# Side-chain changes in a nanobody modeled against a Pseudomonadaceae 3-phosphoglycerate kinase

The binder, a nanobody, covers a surface made mostly of β-strands on a Pseudomonadaceae protein annotated as 3-phosphoglycerate kinase. Small polar side chains and glutamines lie there among hydrophobic and acidic residues. All structures and outcomes are computed rather than measured, so every effect on binding is a prediction.

Target sequence: MNTNKMLCLAFAALPLSAQAFPIELEKTLNGAEVSASTQEVDFNMGAVQLVNYGQKAAECTAVFRNGPESPRTRKVTLQPGKDALLTGRFTAQVIKMRIKVTCKPV

Starting binder sequence: QVQLVESGGGLVRTGGSLRLSCAASGSLSRLNVMKWYRQAPGLQREWIATIMINGGVVYASSVEGRFTGSRENEETVYLYLNNLEPEDTAVYYCEVTDYARGRSYWGQGTQVTVSS

Modelled complex:
Amino acid sequence: MNTNKMLCLAFAALPLSAQAFPIELEKTLNGAEVSASTQEVDFNMGAVQLVNYGQKAAECTAVFRNGPESPRTRKVTLQPGKDALLTGRFTAQVIKMRIKVTCKPV
Amino acid sequence: QVQLVESGGGLVRTGGSLRLSCAASGSLSRLNVMKWYRQAPGLQREWIATIMINGGVVYASSVEGRFTGSRENEETVYLYLNNLEPEDTAVYYCEVTDYARGRSYWGQGTQVTVSS
């Protein structure tokens, strides 16, 4: 009497999308007028772009962390209106990168 | 070899608006920053905006709130000039720094003239 009700769930093959790892940015600017923005560059590499929009030079340090790997530290002094791209590359796959930017006016 | 070309300048009345474009003639890496400058006669070149890799924009205080930058793609950015005043009269330049190539390029500029 009853027809076969075998429900075939169609598995839509979802494309594996390239996923950028999240970057957690912490800023301590100490009055420096610096804008910071992050970007994944590669599976094991992140970047922070800094722009000095103020009227004084700013000295900035960026510390990149990937779990237990040794941190990568970069330092730059930015004159007014100048920008820099600072990068941190690790050996292991990055699941979540943490970047701390500390600046001070000089 | 990359060339930048600014366009969209012209003569406008006080309170008017313009859209400037800066386009590269060749490929740029996605790790580039484009900046807008202007230079009025007899004055030093003034930085006015930086369009970041991710499309965010940082402005100089002199233009904040009146000018808006945007990025269309790796090779093209815009600068919208609103509420123009005679003091905004200048040649407007773009510069790109391609961080992957370690090189910068400048455009030839586009004239903006604001009349009373």
């Amino acid at each position: 009497m009853n027809t076969n009700k075998m429900l075939c769930l169609a598995f839509a093959a979802l494309p594996l999308s390239a996923q950028a790892f999240p970057i957690e940015l912490e800023k301590t600017l100490n009055g420096a007028e610096v804008s910071a923005s992050t970007q994944e560059v590669d599976f094991n590499m992140g970047a922070v772009q800094l722009v000095n929009y103020g009227q004084k030079a700013a000295e900035c340090t960026a510390v990149f962390r990937n779990g237990p790997e040794s941190p990568r530290t970069r330092k730059v002094t930015l004159q007014p209106g100048k920008d820099a791209l600072l990068t941190g590359r690790f050996t292991a796959q990055v699941i979540k990168m943490r970047i701390k930017v500390t600046c001070k006016p000089v | 070899q990359v060339q930048l070309v600014e366009s969209g300048g012209g003569l406008v009345r006080t309170g008017g608006s313009l859209r400037l474009s800066c386009a590269a003639s060749g490929s740029l890496s996605r790790l580039n920053v484009m900046k807008w400058y202007r230079q009025a006669p007899g004055l030093q070149r003034e930085w006015i905006a930086t369009i970041m890799i991710n499309g965010g924009v940082v402005y100089a205080s002199s233009v904040e709130g009146r000018f808006t930058g945007s990025r269309e793609n790796e090779e093209t950015v815009y600068l919208y000039l609103n509420n123009l005043e005679p003091e905004d009269t200048a040649v407007y330049y773009c510069e790109v720094t391609d961080y992957a190539r370690g090189r910068s390029y400048w455009g030839q500029g586009t004239q903006v003239t604001v009349s009373s």

Numbering is sequential along each chain, not by an antibody scheme. Initially, the binder's CDR2 lies across target Ser35, Ser37, Gln39, Gln49, Val51, Tyr53 and Leu85, while CDR1 and CDR3 both reach target Asp83. All changes are in the binder. Each mutant is made from, and compared with, the best design so far, called the incumbent.

Mutant 1. T50K replaces a CDR2 threonine that packs against target Val51. The mutant ranks far lower, and the starting design remains the incumbent. No reliable pose emerges. A long, charged lysine probably fits poorly where a compact side chain meets a hydrophobic one.

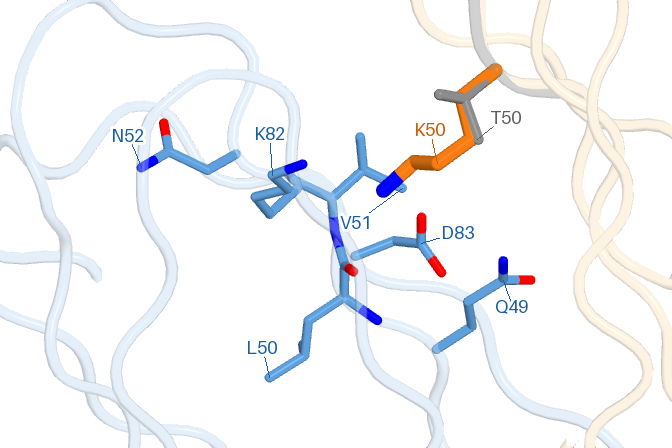
T50K, overlaid on the earlier pose near target Gln49, Val51 and Asp83, with the old side chain gray, the new one orange and target residues blue. Dashes in these pictures mark polar contacts in a single prediction; the text goes by what most predictions agree on, which may be fewer bonds.

Mutant 2. Y99L alters a CDR3 tyrosine that hydrogen-bonds to target Asp83 and rests on Ala84 and Leu85. Predicted binding is much weaker, and the change is dropped. The model cannot place the binder with confidence. Leucine is hydrophobic but lacks the ring and hydroxyl that likely let tyrosine serve both kinds of neighbor.

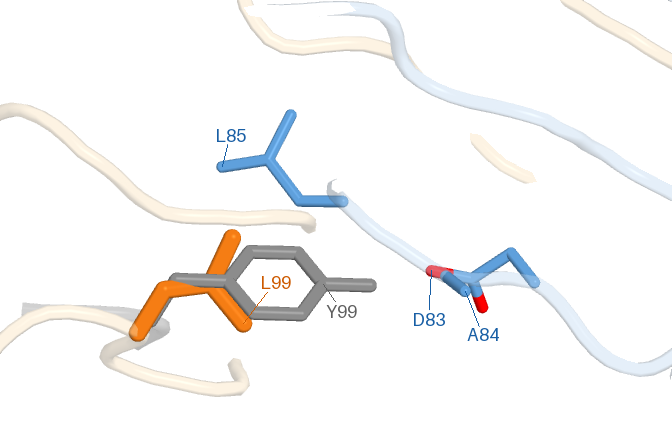
Y99L beside target Asp83, Ala84 and Leu85.

Mutant 3. M52L exchanges a CDR2 methionine lying against target Ser37, Gln49 and Val51. This mutant ranks higher and becomes the incumbent. Leu52 packs only against Gln49, which also gains a hydrogen bond from binder Tyr99. The less flexible leucine may favor this arrangement, though the contacts do not clearly explain the gain.

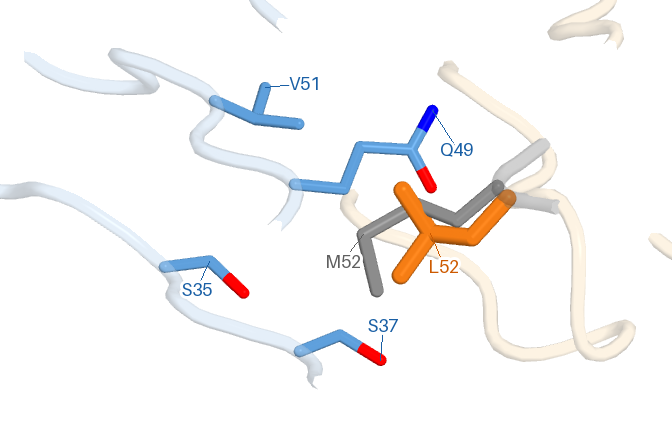
M52L with target Ser35, Ser37, Gln49 and Val51.

Mutant 4. N54D puts a charge on the CDR2 residue that hydrogen-bonds to target Ser37. The result is inferior by the score and is not kept. Asp54 only grazes target Gln39, and binder Tyr99 loses its bond to Gln49. In this setting, the carboxylate seems to find no partner to replace the serine.

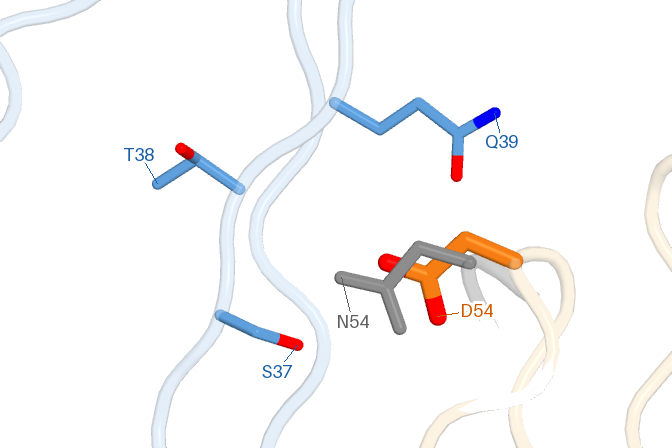
N54D near target Ser37, Thr38 and Gln39.

Mutant 5. T50I+L52I+N54R+Y99Q changes the CDR2 residues touching target Val51, Gln49 and Ser37, plus the tyrosine spanning Gln49, Asp83, Ala84 and Leu85. It ranks far lower, leaving the incumbent in place. There is no dependable pose. Losing the tyrosine may suffice, as mutant 2 suggests, but the effects cannot be separated.

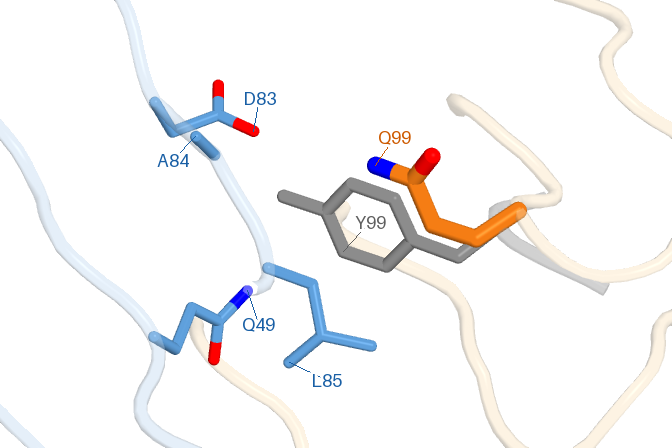
Y99Q, overlaid on the earlier pose, with target Gln49, Asp83, Ala84 and Leu85.

Mutant 6. R30Y replaces a CDR1 arginine that, in the incumbent, hydrogen-bonds to the backbone of target Val41. Predicted binding is essentially unchanged, so the incumbent stays. Tyr30 makes the same backbone contact, while the bond from binder Tyr99 to Gln49 disappears. A positive charge appears unnecessary here.

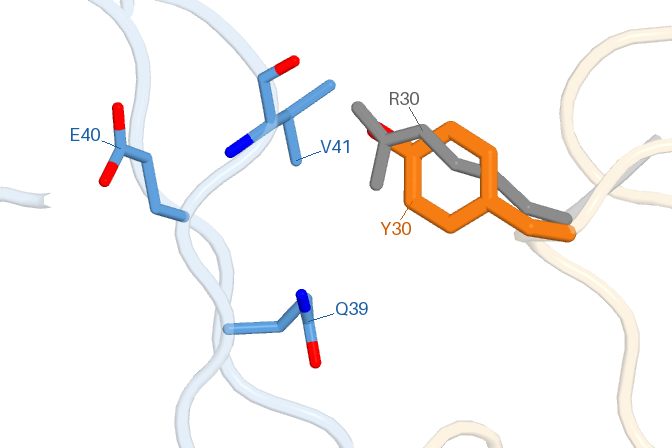
R30Y alongside target Gln39, Glu40 and Val41.

Mutant 7. V33T alters a CDR1 valine in marginal contact with target Gln49 and Asp83. The mutant is superior by the score and takes over as incumbent. Thr33 hydrogen-bonds to Gln49, and binder Tyr99 no longer does. Threonine keeps valine's shape while adding a hydroxyl, which plausibly suits these polar neighbors.

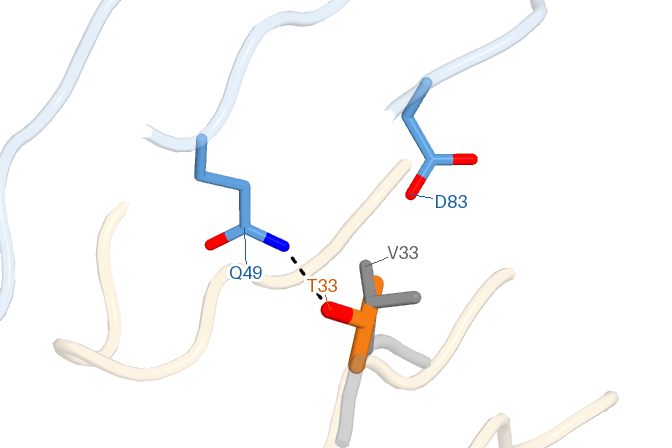
V33T with target Gln49 and Asp83.

Mutant 8. R30Y+L52M+N54D+G56K spans CDR1 and CDR2. In the incumbent, Arg30 bonds to the backbone of target Glu40 and Val41, Leu52 packs against Gln49, Asn54 now just brushes Ser37 and Gln39, and Gly56 has no stable contact. Predicted binding is stronger, and all four changes are carried forward. Tyr30 keeps the Val41 bond, and Met52 stretches across target Ser35, Ala36, Ser37, Gln49 and Val51. Asp54 hydrogen-bonds to Ser37 and Lys56 to the Ala36 backbone, while binder Leu31 gains packing against Gln39 and Leu85. Fuller coverage of this strand may explain the gain, but no single change can be credited. Met52 and Asp54 each fared worse than their alternatives earlier, so context evidently matters.

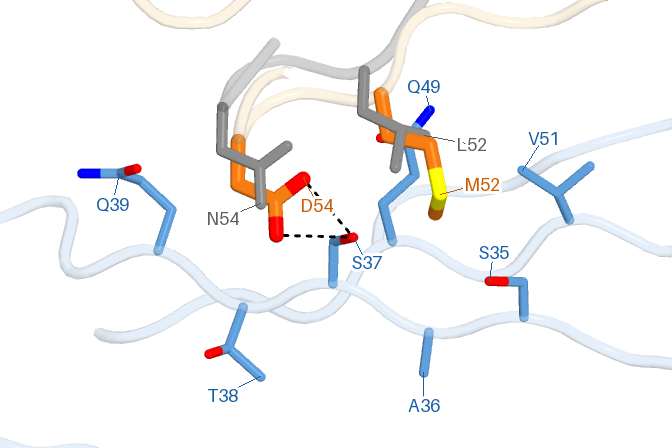
L52M+N54D with target Ser35, Ala36, Ser37, Gln39, Gln49 and Val51.

Mutant 9. Y30Q+K35T+T50K+Y99V replaces the tyrosine bonded to target Val41, the CDR1 lysine salt-bridged to Asp83, the threonine on Val51 and the tyrosine touching Asp83 and Leu85. This combination ranks far lower and is discarded. Gln30 and Thr35 make no lasting contact, Val99 keeps only Leu85, and binder Thr33 loses its bond to Gln49. Lys50 packs against Val51 and takes over the Asp83 salt bridge, which apparently cannot offset the losses.

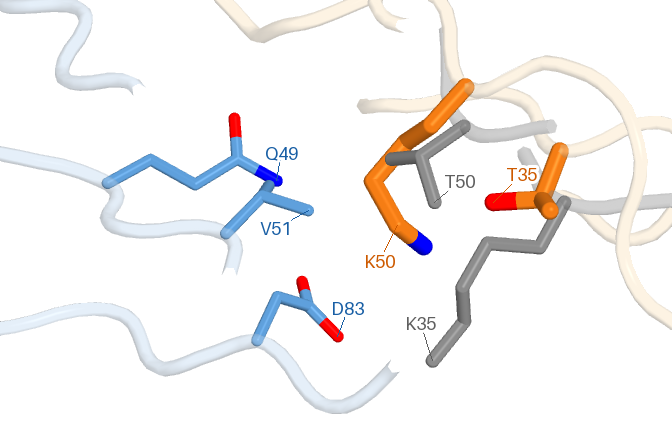
T50K+K35T near target Gln49, Val51 and Asp83.

Mutant 10. Y30F+L31Q+M52Y+D54V alters the residue bonded to target Val41, the CDR1 leucine against Gln39, Val41 and Leu85, the methionine spanning Ser35 to Ser37, Gln49 and Val51, and the aspartate on Ser37. Predicted binding is far weaker, and the incumbent stands. No trustworthy pose is found. A polar residue at 31 or a bulky ring at 52 could be responsible, although neither is isolated here.

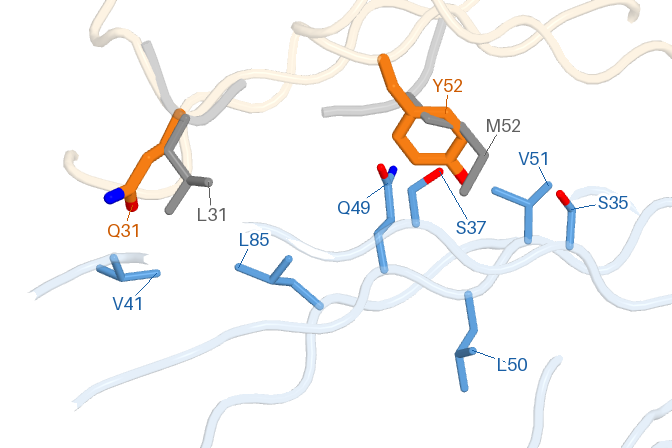
M52Y+L31Q, overlaid on the earlier pose, with target Ser37, Val41, Gln49, Val51 and Leu85.

Mutant 11. M52F changes only the methionine covering target Ser35, Ala36, Ser37, Gln49 and Val51. By the score it is greatly inferior, and methionine stays. Phe52 retains Ser37, Gln49 and Val51, but binder Ile53 loses both its packing and its backbone hydrogen bond with Gln49, and Leu31 leaves Gln39. The rigid ring probably displaces its neighbors in a way that methionine and leucine do not.

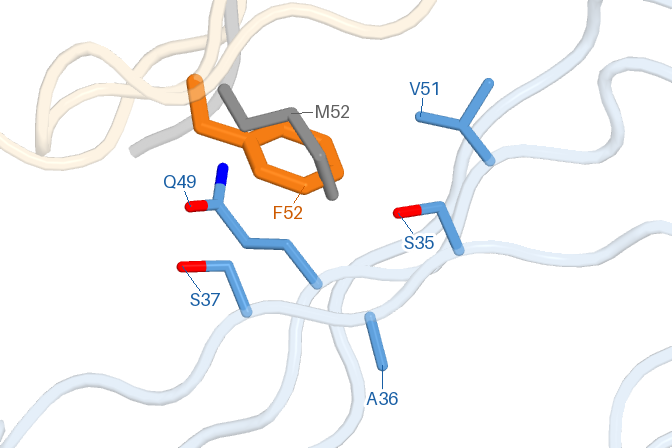
M52F against target Ser35, Ala36, Ser37, Gln49 and Val51.

Mutant 12. T33N+T50S+D54A+V58A replaces the residues bonded to target Gln49 and Ser37, the threonine on Val51, and a CDR2 valine touching Ser35, Val51 and Tyr53. The mutant ranks much lower and is set aside. Asn33 turns to bond with Asp83, Ala54 makes only glancing contact, and Ser50 and Ala58 touch just Val51. Binder Lys56 also ends up near target Lys27, a like charge. Thinner packing and rearranged hydrogen bonds probably share the cost.

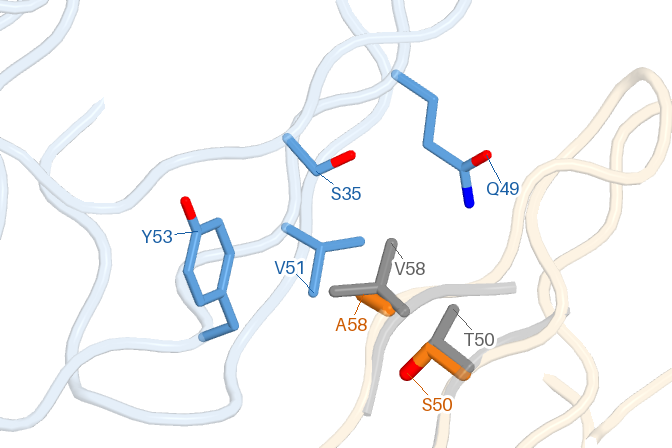
V58A+T50S with target Ser35, Gln49, Val51 and Tyr53.

Mutant 13. T33P+D54N+R103L+S104D changes the hydrogen-bond partners of target Gln49 and Ser37, together with two CDR3 residues lacking persistent target contact. Predicted binding is much weaker, so none is kept. The binder's placement becomes uncertain. Proline removes the Thr33 hydroxyl and may distort CDR1, but the other changes could contribute.

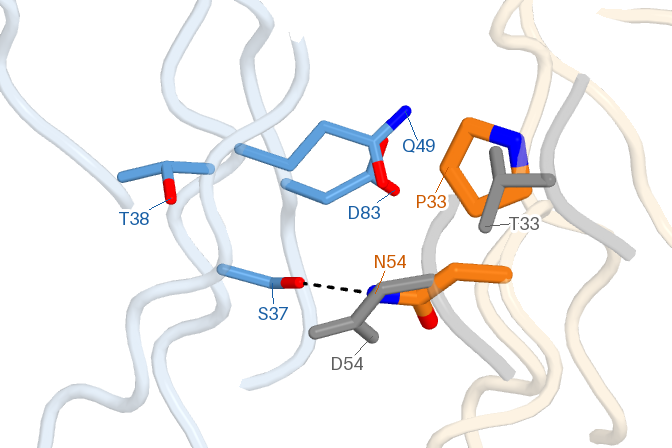
D54N+T33P near target Ser37, Thr38, Gln49 and Asp83.

Mutant 14. Y30L+L31W+T33D+I53P alters the CDR1 residues contacting target Val41, Gln39, Leu85 and Gln49. It also replaces a CDR2 isoleucine that packs against Gln39, Gln49 and Leu85 and bonds to Gln49 through its backbone. The mutant is far inferior by the score and is dropped. No convincing pose results. Tryptophan may crowd the site, Asp33 may repel target Asp83, and proline has no backbone NH to donate.

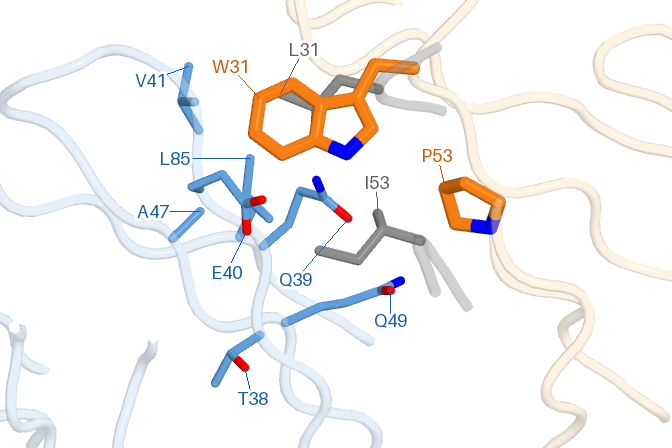
L31W+I53P, overlaid on the earlier pose, with target Gln39, Val41, Gln49 and Leu85.

Mutant 15. Y30F removes the hydroxyl from the tyrosine bonded to the target's Val41 backbone. The two designs rank about equally, and the incumbent is retained. Phe30 packs against Val41 instead, suggesting that the hydrogen bond is dispensable or that packing compensates.

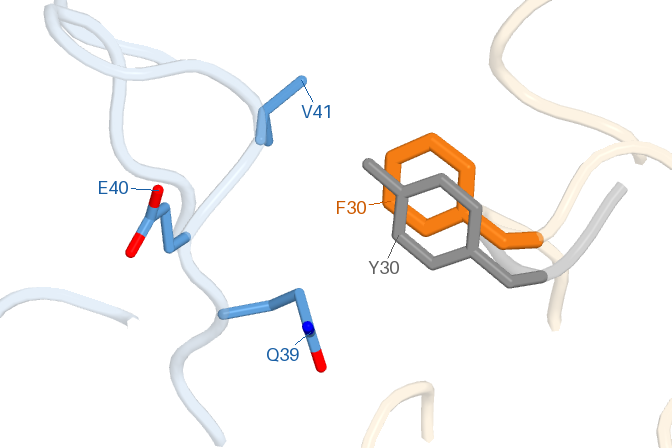
Y30F beside target Gln39, Glu40 and Val41.

Mutant 16. Y30F+D54Q+K56R+Y59G changes the residues bonded to target Val41, Ser37 and Ala36, plus a CDR2 tyrosine that skims Tyr53. Predicted binding is weaker, and the incumbent holds. Phe30 packs against Gln39, Gln54 bonds to Gln39, Arg56 bonds to Ser35, and Gly59 stays marginal. Binder Leu31 loses Gln39 and Leu85, and Met52 loses Ser35. Since Y30F alone is neutral, the longer side chains or the flexible glycine are likelier causes.

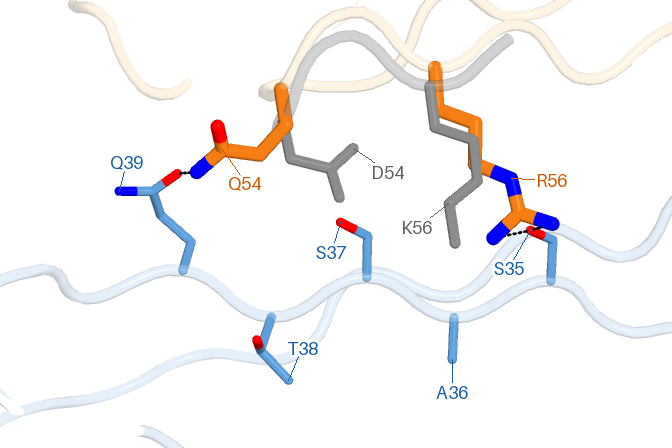
D54Q+K56R along target Ser35, Ala36, Ser37, Thr38 and Gln39.

Mutant 17. L31R replaces the leucine packed against target Gln39, Val41 and Leu85. It ranks far lower and is not adopted. Arg31 keeps only Val41, probably because a long, charged side chain suits this largely hydrophobic patch poorly.

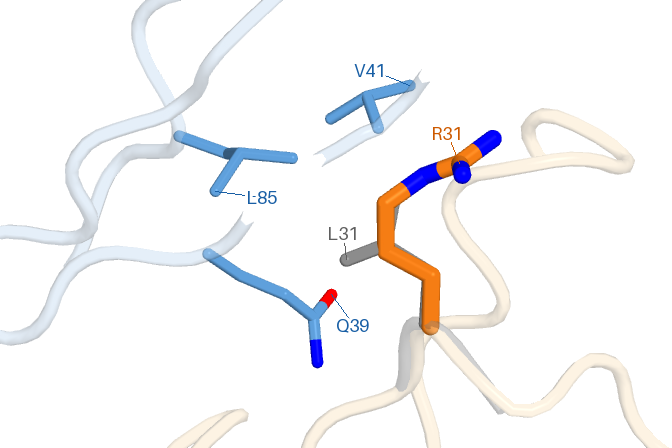
L31R with target Gln39, Val41 and Leu85.

The best design overall is mutant 8, which differs from the start by R30Y+V33T+N54D+G56K, with position 52 back to methionine. It ranks far higher than the starting design, and its interface is predicted with confidence.

Final binder sequence: QVQLVESGGGLVRTGGSLRLSCAASGSLSYLNTMKWYRQAPGLQREWIATIMIDGKVVYASSVEGRFTGSRENEETVYLYLNNLEPEDTAVYYCEVTDYARGRSYWGQGTQVTVSS

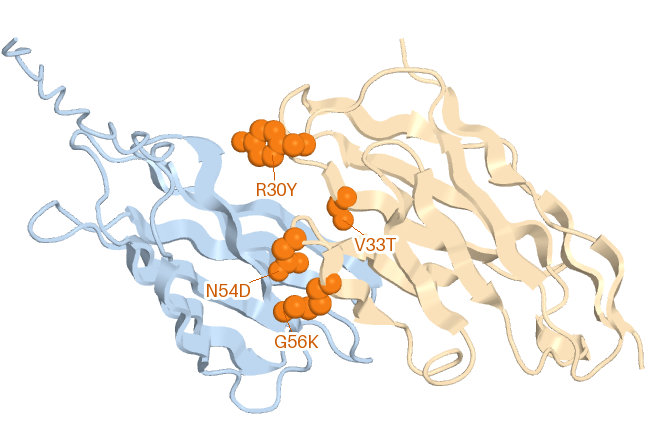
The final complex, with the target pale blue, the binder pale orange and side chains that differ from the start as orange spheres.

The predictions favor a binder that pairs close hydrophobic packing with well-placed polar groups. They favor leucine at 31 against target Val41 and Leu85, threonine at 33 for Gln49, compact threonine at 50 on Val51, and tyrosine at 99 for Asp83 and Leu85. Position 52 suits methionine or leucine, depending on its neighbors. Asp54 and Lys56, bonding to target Ser37 and Ala36, are supported only as part of a combination. Binder Lys35 supplies the Asp83 salt bridge, and Trp47, Ile53 and Val58 complete the packing, although none is tested alone. Position 30 is more tolerant, accepting arginine, tyrosine or phenylalanine. The predictions disfavor long, positively charged side chains at 31 or 50, an aromatic ring at 52, loss of Tyr99, and combinations that shrink the CDR2 side chains or put proline at the interface.